Changing a minibinder against MazG

The target is bacterial MazG nucleotide pyrophosphohydrolase: MAQLPEKPTLSDLQSYVAAVCQERGWTKDSPSEKFVLFIEEVGELAKAMRNAAGLYEEKAKQRDIDLEEEFADVLSYILDLANTFNIDLEKAFRAKEQVNETRVWE

The starting minibinder is: GEEDERLEEALGKAAPDVKELAREDPPASRILKDILRALLEALPDTEDTRVIKEVLRRIIRVMEEVLQ

Computed backbone of the complex, before any changes:
């Protein structure tokens, strides 16, 4: 039973996605195939963001749920890609944030 | 190759919604662009990532051309 802590770190999320991928057996998806799926999901996220901005208020709750699901899906693909290329997302984010602090202040 | 063709097809499917988002809701488009740029910058510069990074640059450029 792959489990997430109640307040997972980025490392916890990367480990969880890796464990889920291992539970399914090995995968034959190459890095390029994973990226194809990610790009398709980016399109779906863009579509969900457009729908959330739409004027059809009677479906607003469903559009909010769809948007949340697409963000989760895109995040899952980013975590999987990071694992595929052996990237520690927390360290990458921290290193980038320190660069931005000296130039842009973040 | 076949992988390059699949990447081009995926880009072609995603690009219309990405373009329209940038046109209709620039703030939301900037959020999406920032996500994609973060991934682009996190990926190492290797032969294994070369085409992936090129595709990321292209979708970001599509957004930037509209956001201009």
């Amino acid at each position: 039973m792959a489990q997430l802590p109640e307040k997972p770190t980025l490392s916890d999320l990367q480990s969880y996605v890796a464990a889920v991928c291992q539970e399914r057996g090995w995968t034959k998806d190459s890095p390029s195939e994973k990226f194809v799926l990610f790009i398709e999901e980016v399109g779906e996220l863009a579509k969900a963001m457009r729908n959330a901005a739409g004027l059809y208020e009677e479906k607003a709750k469903q559009r909010d749920i769809d948007l949340e699901e697409e963000f989760a899906d895109v995040l899952s693909y980013i975590l999987d890609l990071a694992n595929t290329f052996n990237i520690d997302l927390e360290k990458a984010f921290r290193a980038k944030e320190q660069v931005n602090e000296t130039r842009v202040w973040e | 190759g076949e992988e390059d063709e699949r990447l081009e097809e995926a880009l072609g499917k995603a690009a219309p919604d990405v373009k329209e988002l940038a046109r209709e809701d620039p703030p939301a488009s900037r959020i999406l662009k920032d996500i994609l740029r973060a991934l682009l910058e996190a990926l190492p510069d290797t032969e294994d990532t070369r085409v992936i990074k090129e595709v990321l640059r292209r979708i970001i450029r599509v957004m930037e051309e509209v956001l201009q």

Every structure and every effect on binding described here is a computer prediction, with nothing measured in the lab.

What does A10M do in the binder's first helix?

Result: The variant scores far below the starting design, which remains the incumbent, the best design so far. The binder's A10 rests against target I39, whereas with methionine there the complex cannot be modelled with confidence. Alanine has only a methyl group for a side chain, so a likely explanation is that the helix lies too close to the target here to fit a long one.

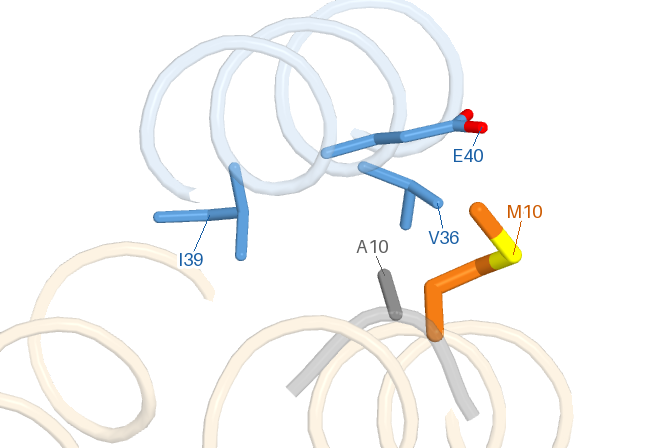
A10M near target V36, I39 and E40, with the old side chain in gray, the new one in orange and target residues in blue. Dashes in these pictures mark polar contacts in a single prediction; only those that persist from model to model count as bonds in the text.

How does the binder fare with neighboring tryptophans in the first helix, D17W + V18W?

Result: It ranks far lower, and the incumbent stays. Binder D17 lies against target A46 and K47 and forms a salt bridge with target R50, while binder V18 just brushes target V42 and A46. The variant has no dependable placement on the target. Losing the charge pair could be responsible, as could crowding from either large ring.

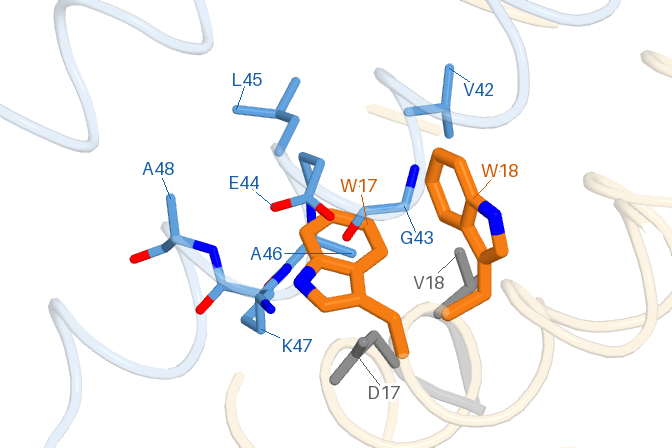
D17W + V18W laid onto the incumbent's pose, beside the target stretch from V42 to A48.

What about I35V, which shortens a side chain in the second helix by one carbon?

Result: The change is predicted to impair binding and is dropped. Binder I35 makes glancing contact with target F71 and I78, and valine retains only the touch on I78. Elsewhere, binder A10 gains contact with target V36 and binder A14 with target I39, but these do not make up the difference. Isoleucine's extra reach toward the hydrophobic target residues may matter more than its light contacts suggest.

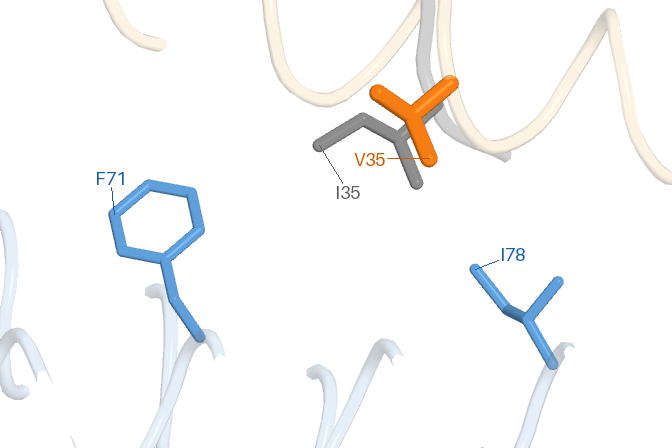
I35V with target F71 and I78.

What happens with L32Y + D48P, in the second and third helices?

Result: This pair is computed to be strongly unfavorable. In the incumbent, binder L32 sits against target V42 and binder D48 grazes target F85; the variant's position is too uncertain to assign contacts. Tyrosine brings a bulky ring and a hydroxyl to a nonpolar contact, and proline restricts the backbone, so either could be at fault. Neither is kept.

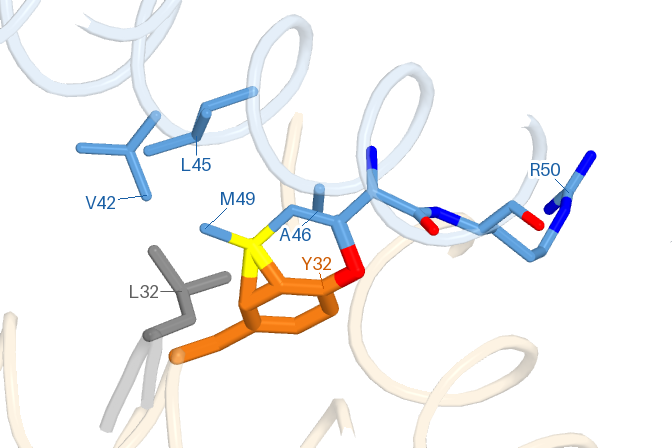
L32Y among target V42, L45, A46, M49 and R50.

How does L32A, a small side chain at the same position, do on its own?

Result: It scores far below the incumbent. Where binder L32 meets target V42 in the starting complex, the alanine variant yields no trustworthy arrangement at all. Because this change comes alone, it points to the leucine itself, which probably fills hydrophobic space that a methyl group leaves empty.

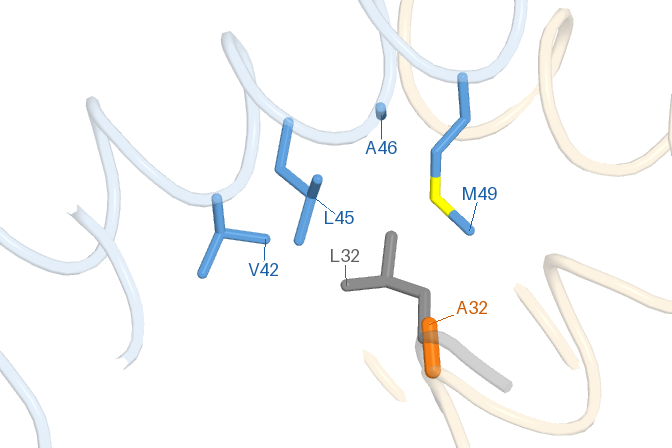
L32A superimposed on the incumbent's pose, with target V42, L45, A46 and M49.

What is the effect of L21W + L32K, spanning the first two helices?

Result: The changes are predicted to impair binding severely. Binder L21 normally nestles against target A46, M49 and R50, and binder L32 against target V42. No reliable complex emerges after the swap. Burying a lysine charge beside valine would plausibly be costly, though the tryptophan may also be too large for its site.

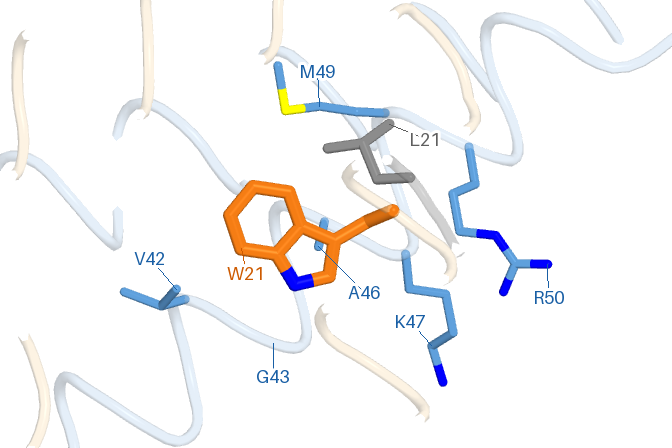
L21W laid onto the incumbent's pose, near target A46, K47, M49 and R50.

Where does A10V + I52L, with both positions still hydrophobic, rank?

Result: Far lower than the incumbent. Binder A10 contacts target I39, and binder I52, in the third helix, contacts target F35 and F85. The new side chains cannot be confidently located on the target. Crowding at position 10 would agree with the A10M outcome, but a contribution from I52L cannot be excluded.

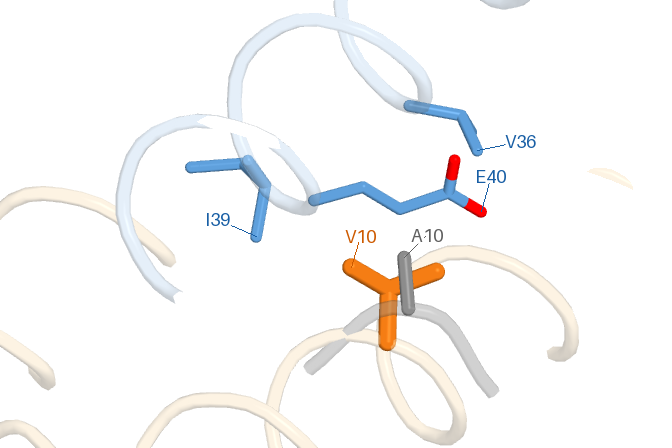
A10V beside target V36, I39 and E40.

What comes of D17G + A28I?

Result: The combination is computed to be highly unfavorable, and its binding arrangement is unresolved. Glycine removes the binder side chain that meets target A46 and K47 and pairs with target R50, and it also tends to loosen helices. Isoleucine adds bulk in the second helix, where binder A28 only skims target M49. Either change might explain the drop.

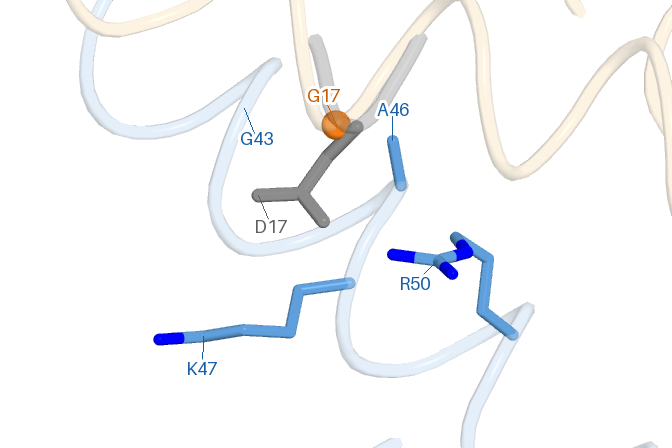
D17G overlaid on the incumbent's pose, with target G43, A46, K47 and R50.

What does L21I, an exchange of one isomer for another, do?

Result: The variant scores far below the starting design, which is still the incumbent. Leucine's contacts with target A46, M49 and R50 give way to a complex that cannot be placed with any assurance. Since size and hydrophobicity hardly change, shape is the likely cause: isoleucine branches closer to the backbone and may not fit the same surface.

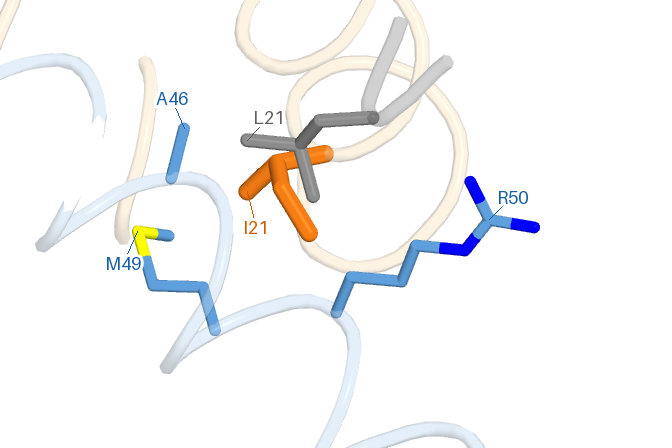
L21I with target A46, M49 and R50.

How does E20R + I52G, a charge reversal together with the removal of a side chain, compare?

Result: It ranks about level with the incumbent and is not adopted. Binder residue 20 still lies against target R50, though now with like charges close together. Glycine at 52 loses target F85 and keeps only a trace of contact with target F35.

Other contacts shift as well. Binder L43, P44 and L56 pick up target F35, F85 and I39, respectively, while binder V55 and L56 leave target F35 and binder D17 leaves target A46. This repacking may compensate for the missing isoleucine, but the contacts do not clearly explain the tie.

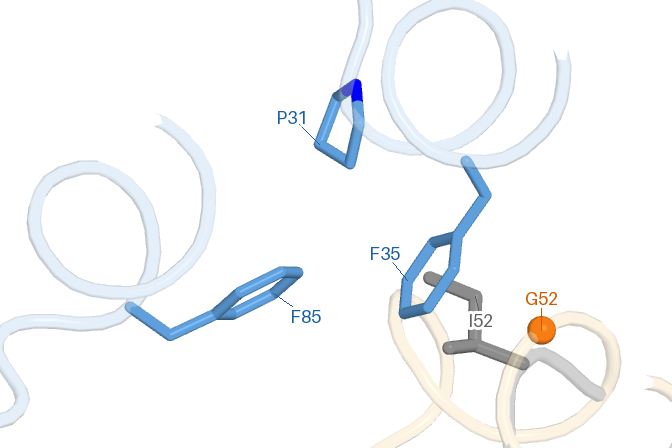
I52G near target P31, F35 and F85.

What follows from K13F + A38F, which puts a phenylalanine in each of the first two helices?

Result: The pair is predicted to improve binding greatly, and this variant becomes the incumbent. Binder K13 hardly reaches target E40, whereas F13 lies against it. Binder A38 has no consistent partner, but the new ring there meets target L89, A92 and F93. Binder A10 also gains target V36, and binder A14 gains target I39.

Covering a hydrophobic patch with an aromatic ring is an appealing explanation for the gain. The two changes arrive together, however, so neither can take the credit alone.

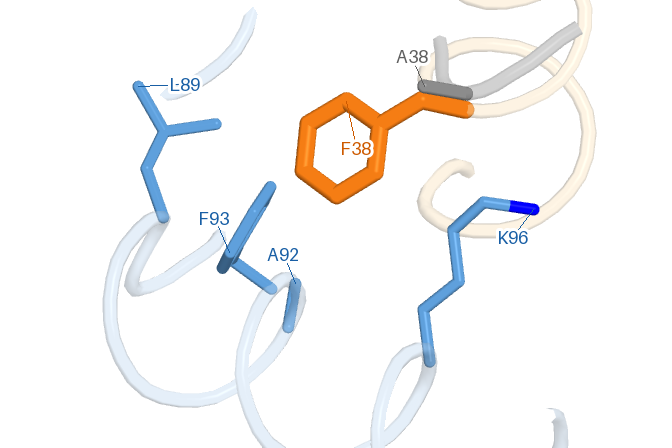
A38F with target L89, A92, F93 and K96.

With both phenylalanines carried forward, what does A28V + R37N do in the second helix?

Result: It ranks far lower than the new incumbent. Valine turns binder A28's faint touch on target M49 into a full contact, and binder residue 37 has no lasting contact with the target either way. The interface does not explain the loss. One possibility is a less stable helix, since valine and asparagine both favor helices less than the residues they replace.

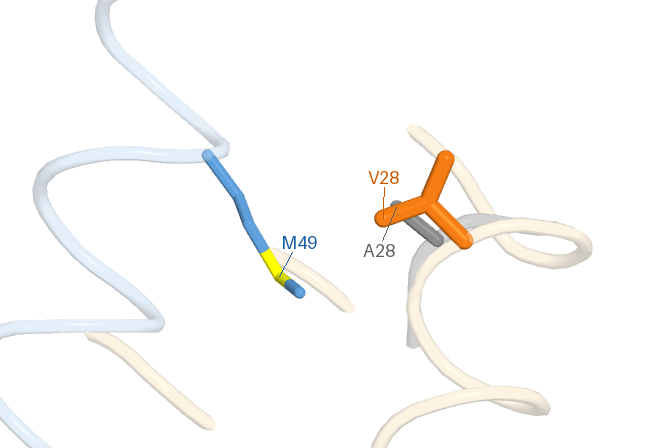
A28V next to target M49.

What about I52M, in the third helix?

Result: This change is computed to be favorable and joins K13F + A38F in the incumbent. Methionine keeps isoleucine's contacts with target F35 and F85 and extends to target P31. In addition, binder P44 settles against target F85, and binder I59 against target I39. A longer, flexible side chain seems to follow this nonpolar surface more closely. Given the earlier tie with glycine present, the position appears useful without being indispensable.

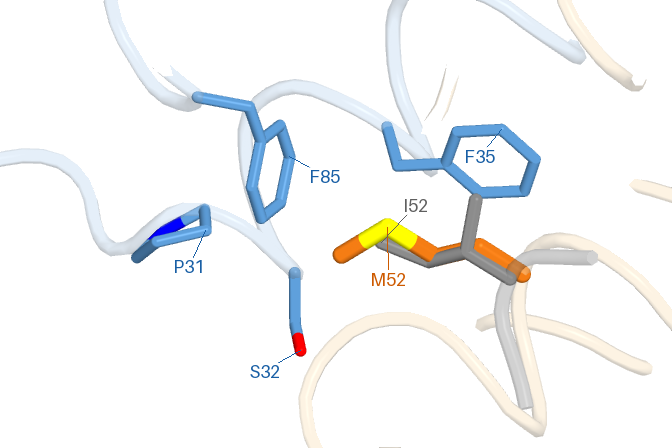
I52M among target P31, S32, F35 and F85.

How does that design respond to L32F + V55N?

Result: The variant scores far below it. Phenylalanine at binder position 32 keeps target V42 and adds target L45 and A46. In the third helix, binder V55 lies against target F35 and I39, while asparagine loses I39 and scarcely meets F35. A polar amide probably suits that greasy surface poorly, but the larger ring could also carry a cost despite its added contacts.

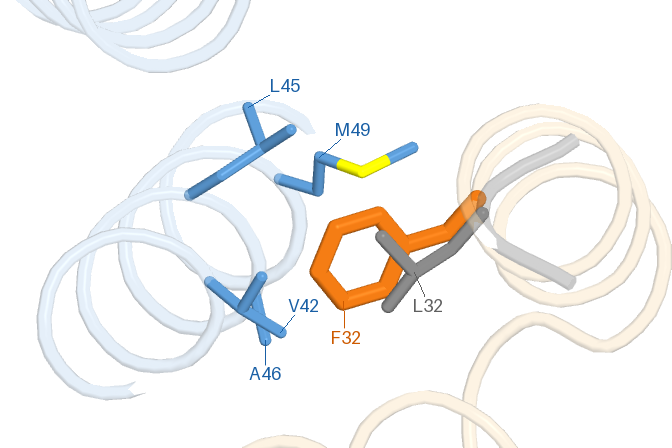
L32F with target V42, L45, A46 and M49.

What does V18I, one extra carbon in the first helix, bring?

Result: It scores about the same as the incumbent, so valine stays. Both side chains only graze target V42 and A46, and in the variant binder I59 loses its contact with target I39. There seems to be room for the added carbon, but little for it to gain.

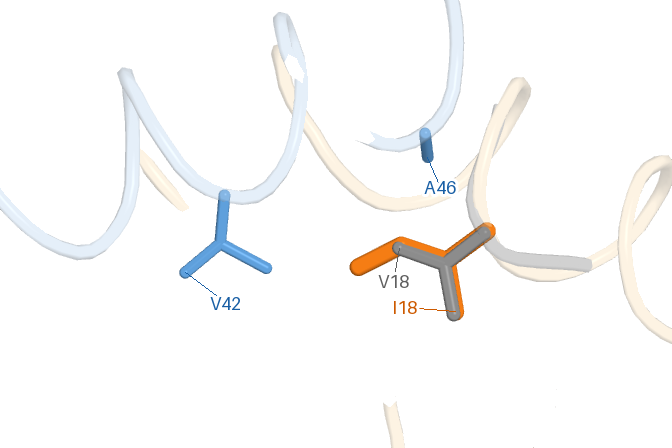
V18I beside target V42 and A46.

Where does R6Q, which removes a positive charge from the first helix, rank?

Result: Roughly level with the incumbent, which keeps its arginine. Binder R6 forms a salt bridge with target E33, while glutamine gives that up and just brushes target V36. The charge pair appears to contribute little, as often happens when water competes for both partners.

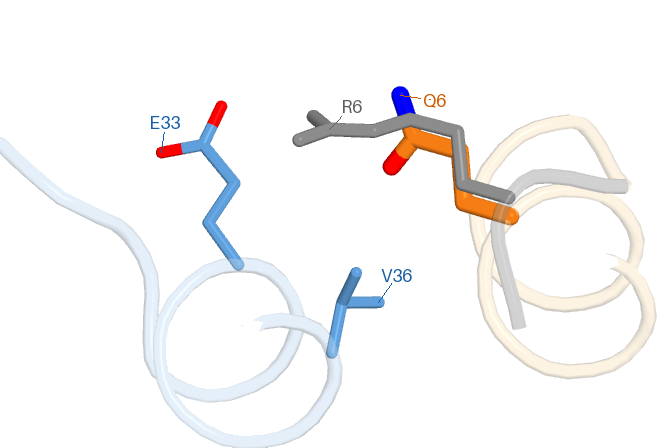
R6Q with target E33 and V36.

What happens with L32F + I59F, in the second and third helices?

Result: These changes are predicted to impair binding sharply and are discarded. Binder F32 spreads from target V42 to L45, A46 and M49, and binder F59 contacts target I39 as isoleucine does. Meanwhile, binder L36 loses target V42, suggesting that the added bulk disturbs nearby packing. L32F is a suspect both here and alongside V55N, but neither variant isolates it.

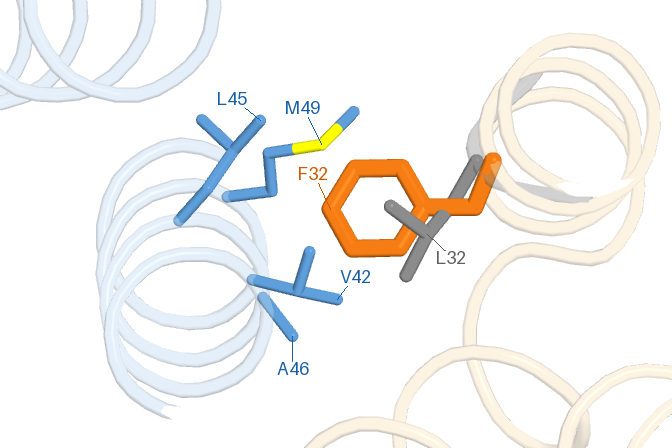
L32F near target V42, L45, A46 and M49.

How does E20R + F38Y, a charge reversal plus a hydroxyl on the second helix's ring, fare?

Result: The pair is computed to be strongly unfavorable, and the incumbent stands. Binder F38 lies against target L89, A92, F93 and K96. Tyrosine keeps F93 and K96 and makes a hydrogen bond to target E97, but leaves L89 and A92. Binder R20 again brings a like charge near target R50, and binder D17 loses target A46. Since E20R is also part of an earlier tie, the lost hydrophobic packing is the likelier cause, though the different companion changes leave that uncertain.

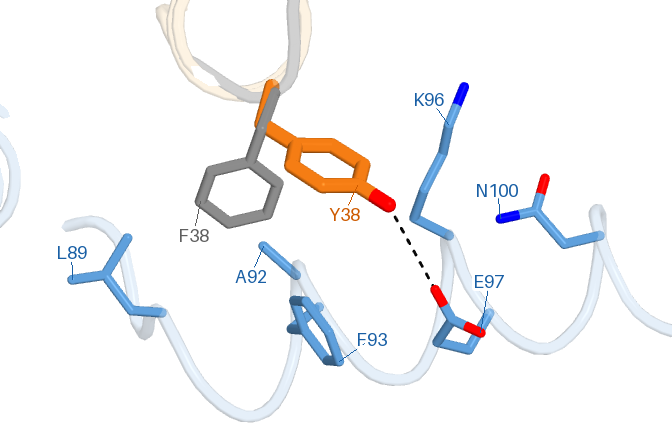
F38Y among target L89, A92, F93, K96, E97 and N100.

The best design overall carries K13F + A38F + I52M, ranks far higher than the start and has a confidently predicted interface. Its sequence is: GEEDERLEEALGFAAPDVKELAREDPPASRILKDILRFLLEALPDTEDTRVMKEVLRRIIRVMEEVLQ

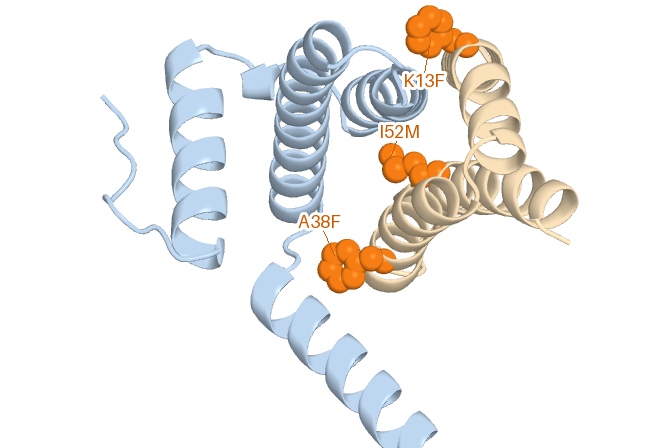
The whole final complex, with the target in pale blue, the binder in pale orange and the side chains of K13F + A38F + I52M as orange spheres.

The predictions favor a binder that covers the hydrophobic face of the target helix bearing F35, F38, I39, V42, A46 and M49 with closely fitted side chains. Single changes support a small alanine at binder position 10, leucines at 21 and 32, and isoleucine over valine at 35, which reaches toward target F71 and I78. Binder L7, L36, L39, V55, L56 and I59 fill out the nonpolar surface, and a flexible methionine at 52 is preferred to isoleucine against target P31, F35 and F85. Phenylalanines at binder positions 13 and 38 are favored as a pair, the latter covering target L89, A92 and F93. The best design also keeps acidic binder D17 and E24 paired with target R50, while the salt bridge from binder R6 looks dispensable.

The predictions argue most clearly against a long side chain at binder position 10, branching next to the backbone at 21 and a shrunken side chain at 32. With less certainty, because the changes come in pairs, they also disfavor rings or a charge at 32, replacing D17, enlarging A28, a polar residue at 55 and tyrosine at 38. Added contacts alone are a poor guide here, since several variants gain them and still rank lower.